The target is an Archease domain-containing protein from Planctomycetota.

Target sequence: MYELFEHTADLGLRVRAADLDTLFAEAAACLFAAVVEDIGTVEPRTQVTVELAGTDREFLLFDWLRDLLLKSDEDHMVFGRFEVRVRDDGLTGTAWGEPFDPARHMLAHEVKAITYHELKVVRDGDGWLAEVIVDI

Starting minibinder: RRYLERLLYYEERMFRNADNKEEVMASVDRQAAGLKAFLRRRAGDGRAEAEEQVAYIDERVEEAREELAQ

All the structures and binding outcomes here are computer predictions, and none has been measured.

The first candidate is E11L, in the binder's first helix, where the glutamate has no stable contact with the target. Set against the starting design, which is our baseline, it is predicted to be a weaker binder. The model cannot place it on the target with confidence, so there are no contacts to explain the loss. Swapping a charge for a hydrophobic group may disturb the binder itself.

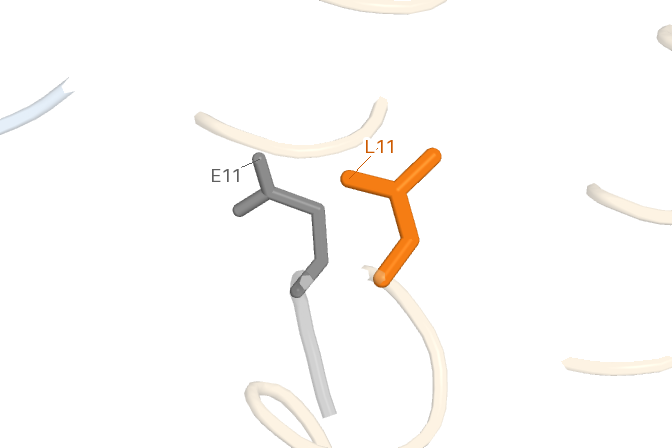
E11L, with no target residue near enough to draw; in the close-ups the old side chain is gray, the new one orange and target residues blue. The close-ups each come from a single predicted structure, whose polar contacts are dashed; some don't hold up in repeat predictions, and the text doesn't count them.

L7H changes a leucine on the same helix that only grazes the target's R66. In the model it looks like neither a better nor a worse binder, so the baseline stays. H7 sits against the target's F59, F62, D63 and Y116 and hydrogen bonds to the last two. Meanwhile, the binder's Y10 loses its hydrogen bond and packing with D67, and its R13 comes off L70. The gains and losses probably cancel.

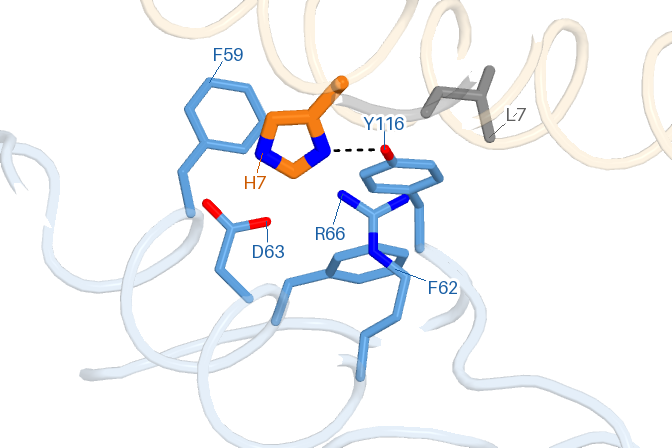
L7H with the target's F59, F62, D63, R66 and Y116.

Consider L35I, in the second helix, where the leucine rests against the target's F59 and Y116. It tends to worsen predicted binding, and no reliable bound structure emerges. Isoleucine is just as large and hydrophobic, but it branches right next to the backbone, which may suit both the helix and these two aromatic rings less well.

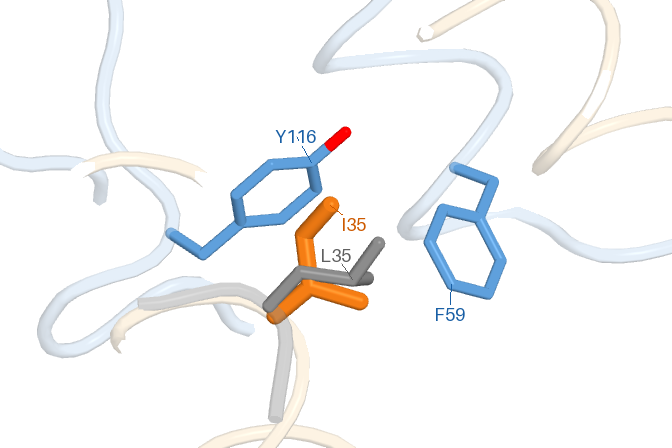
L35I with the target's F59 and Y116.

Q31N shortens a second-helix glutamine that hydrogen bonds to the backbone of the target's I114. This candidate is predicted to bind more weakly than the baseline. Its placement is too uncertain to read contacts from. Asparagine keeps the amide but has one less carbon, so my guess is that it cannot reach that backbone.

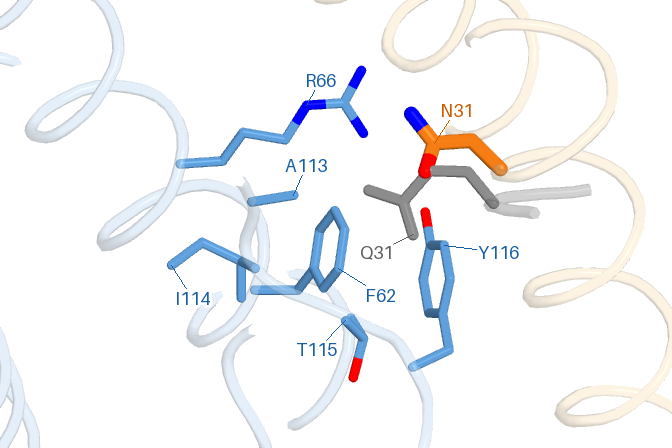
Q31N with the target's F62, R66 and A113 through Y116.

G46R puts a long, charged side chain on a binder loop glycine that has no lasting target contact. The modelled binding looks no better and no worse, and the change is not kept. R46 finds no partner either, which probably explains the indifference. Elsewhere, the binder's Y3 gains hydrogen bonds to the backbone of the target's T55 and D56, without apparent benefit.

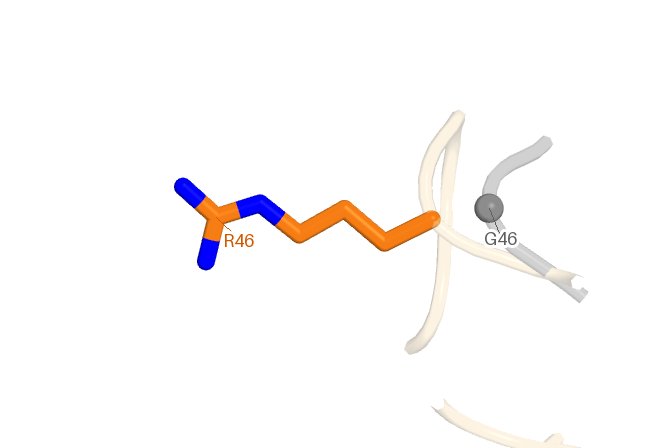
G46R, with no target residue in drawing range.

L35Y returns to the leucine lying against the target's F59 and Y116, this time with an aromatic ring. It tends to weaken predicted binding, and the model fails to settle on a trustworthy complex. An aromatic neighborhood does not guarantee room for another ring, and this site may need leucine's particular shape.

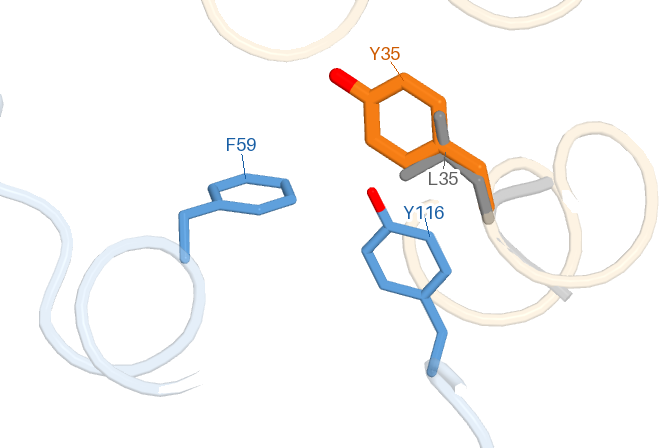
L35Y with the target's F59 and Y116.

R13L replaces a first-helix arginine that leans on the target's L70 and forms a salt bridge with E74. The candidate is a predicted equal of the baseline, which stays in place. L13 holds no contact, and the binder's Y10 lets go of D67. However, the binder's L7 now meets F59 and F62, and its E11 pairs with R66. These new contacts may make up for the lost ones.

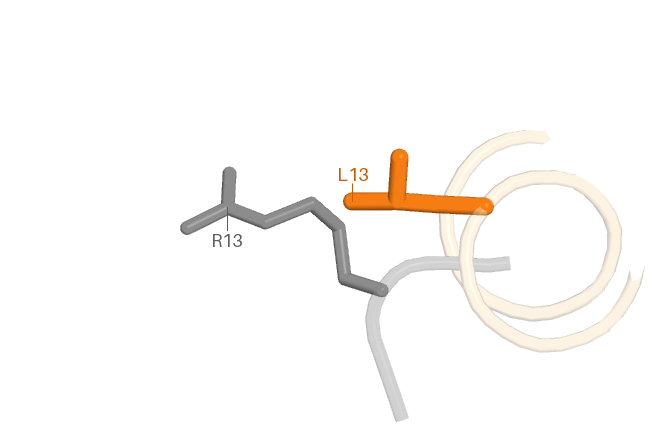
R13L, with the old binder overlaid on the new pose and no target residue near enough to show.

Y3P sits near the start of the first helix, where the tyrosine lies against the target's F59. It looks like a better binder in the prediction and becomes the new baseline. P3 touches the same F59, so the contacts alone do not account for the gain. Proline is often comfortable in the first turn of a helix, and it may stiffen this end while still offering F59 a compact hydrophobic surface.

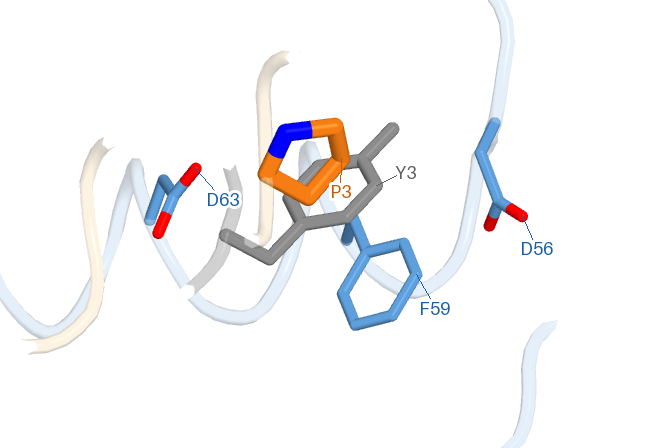
Y3P with the target's D56, F59 and D63.

Take G34A, made on the P3 baseline, at a second-helix glycine that just brushes the target's Y116. It worsens predicted binding by a large margin. A34 now presses against Y116, and the binder's E11 gains a salt bridge with R66. Alanine usually stabilizes a helix relative to glycine, so the likely trouble is space: even a methyl group may keep Y116 from sitting close to the helix.

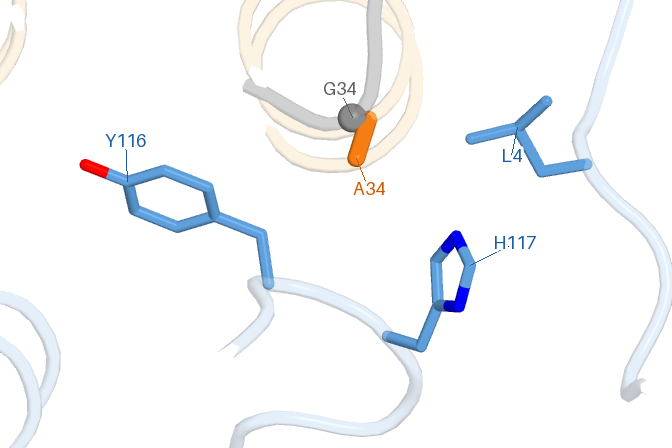
G34A with the target's L4, Y116 and H117.

R16K changes a binder loop arginine that, in the current baseline, lies against the target's E74 and forms a salt bridge with it. The candidate is computed to be an equivalent binder and is not carried forward. K16 keeps the charge but loses the contact, while the binder's R2 and R6 pick up packing with A53 and L52, respectively. The salt bridge is probably worth little, or else easily offset.

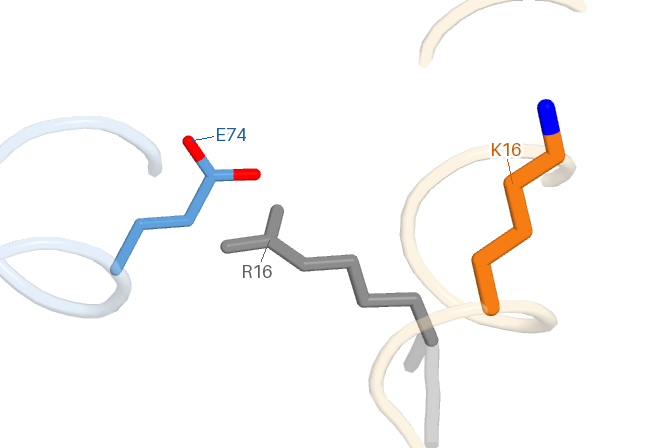
R16K with the target's E74.

L4I alters a first-helix leucine with no persistent target contact. In the model it looks like a far better binder, and it joins P3 in the baseline. I4 makes no persistent contact either, so the interface offers no explanation. The effect may be indirect, through how the binder's helices fit together or how its N-terminal end is held.

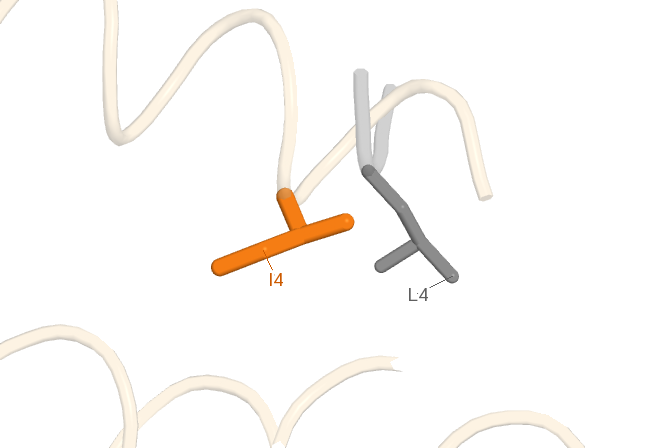
L4I, with no target residue close enough to appear.

Now consider R41A on the P3/I4 baseline. This second-helix arginine only skims the target's Y116, E118 and L119. The change tends to leave predicted binding alone, and the baseline stands. A41 loses those light contacts, which suggests they contribute little, even with the acidic E118 nearby.

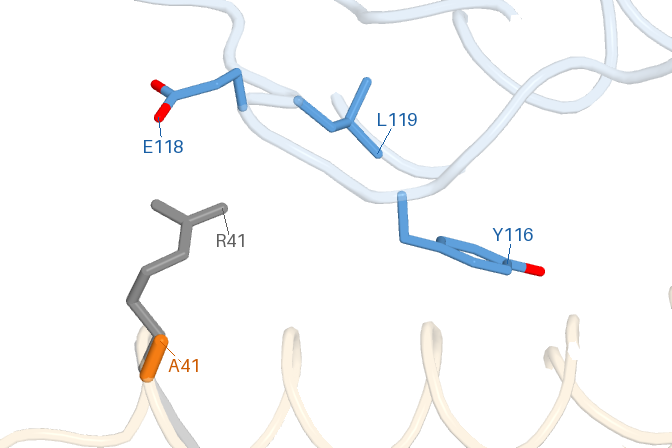
R41A with the target's Y116, E118 and L119.

Y10I replaces the first-helix tyrosine that lies across the target's R66, D67 and L70 and hydrogen bonds to D67. Against the baseline, it is predicted to be a much weaker binder. I10 still touches R66 and L70 but not D67. The binder's R6 gains a salt bridge to D67 and loses its hydrogen bond to the A53 backbone. Since L7H and R13L shed the Y10 hydrogen bond at no net cost, I suspect the broad, flat ring matters more than its hydroxyl.

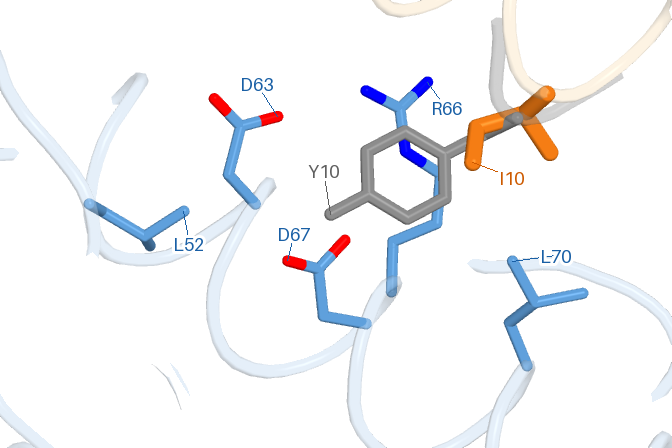
Y10I with the target's L52, D63, R66, D67 and L70.

L35I comes up again, now with P3 and I4 present and the leucine still against the target's F59 and Y116. It looks like a far worse binder in the model. This time the contacts are readable: I35 keeps Y116 but loses F59, and the binder's R6 loses its bond to the A53 backbone. That supports the idea that leucine's shape lets it fit both rings at once.

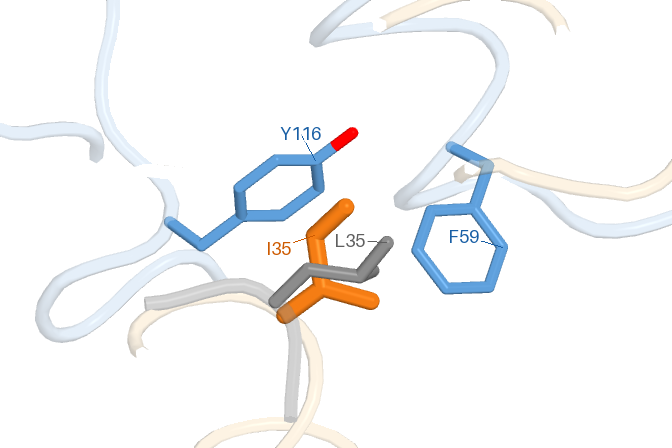
L35I on the P3/I4 baseline, with the target's F59 and Y116.

R2K swaps one positive residue for another at the start of the first helix, where the arginine has no regular partner on the target. Predicted binding stays about where it was, so R2 remains. K2 has no partner either, as you might expect for a conservative change outside the interface.

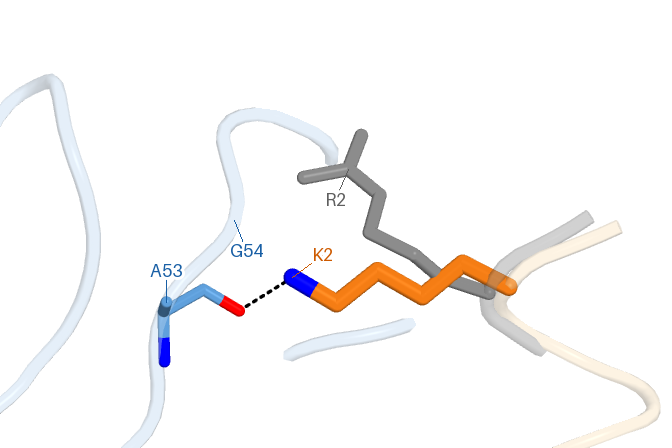
R2K with the target's A53 and G54.

R6L removes a first-helix arginine that forms a salt bridge with the target's D63 and a hydrogen bond to the A53 backbone. The candidate is predicted to bind on a par with the baseline, which is retained. L6 makes only glancing contact with D63 and R66. The arginine's polar bonds may barely repay the cost of displacing water. It also seems unlikely that losing the A53 bond is what hurts Y10I and L35I.

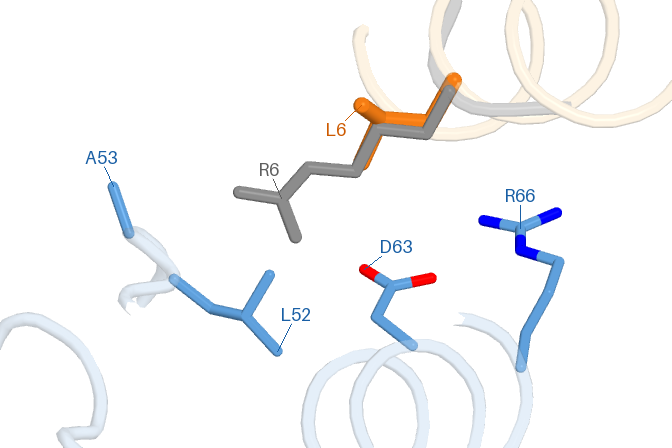
R6L with the target's L52, A53, D63 and R66.

L35H puts a polar ring in place of the leucine that contacts the target's F59 and Y116. It looks like a much worse binder in the prediction. H35 keeps both contacts and adds a hydrogen bond to Y116, while the binder's Y10 gains contact with D63. One hydrogen bond probably cannot pay for a polar group and a poorer fit here. Taken with isoleucine and tyrosine, this points to a site that needs both leucine's hydrophobicity and its shape.

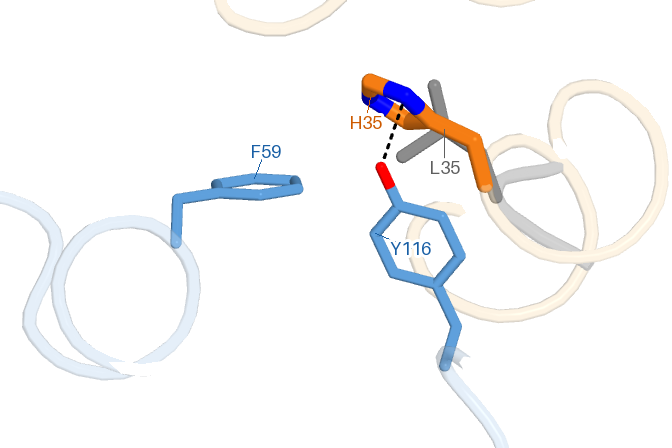
L35H with the target's F59 and Y116.

Consider Q31T, at the glutamine that hydrogen bonds to the backbone of the target's I114. It sharply worsens predicted binding. The hydrogen bond is gone, and both T31 and the binder's L7 now rest against Y116. As with asparagine, the likely problem is a polar side chain too short to reach I114, and the extra packing does not appear to compensate.

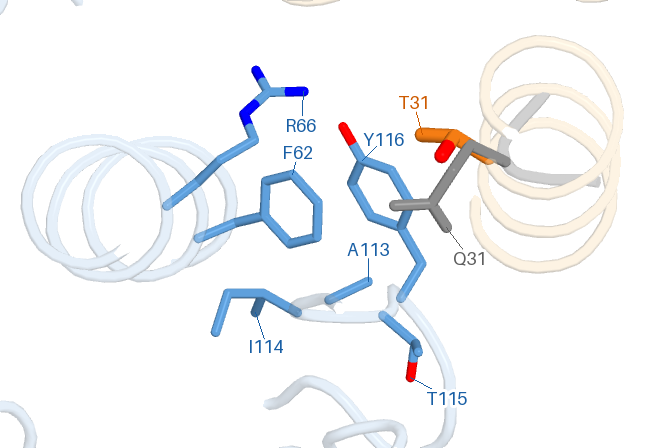
Q31T with the target's F62, R66 and A113 through Y116.

The best design overall is the starting sequence with Y3P and L4I. It is predicted to bind far better than the start, and its modelled interface is confident.

Final sequence: RRPIERLLYYEERMFRNADNKEEVMASVDRQAAGLKAFLRRRAGDGRAEAEEQVAYIDERVEEAREELAQ

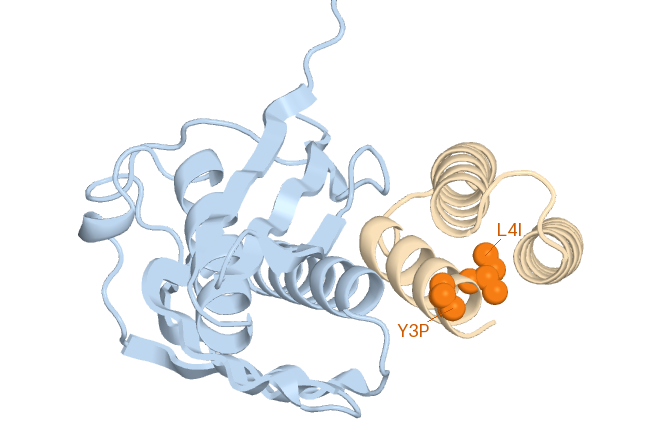
The final complex, with the target pale blue, the binder pale orange and the side chains that differ from the start as orange spheres.

For this target, the predictions favor a close hydrophobic fit around its F59 and Y116. On the binder's second helix, that means leucine at 35, rather than isoleucine, tyrosine or histidine, and glycine at 34, where even alanine is costly. Position 31 favors glutamine, apparently for its reach to the target's I114 backbone, so avoid shortening it. The binder's F38 and L39 add to the packing around F59, and its R42 pairs with the target's D56 and E58, though none of these three is tested.

On the first helix, the predictions favor tyrosine at 10, spanning the target's R66, D67 and L70, with the untested M14 also against L70. They prefer proline at 3, next to F59, and isoleucine at 4, although it has no steady target contact. The binder's arginines at 6, 13, 16 and 41 each tolerate the one replacement tried, so their contacts look negotiable. Avoid leucine at 11, and avoid judging a change by the contacts it adds: H7, A34 and H35 all add some, and none improves predicted binding.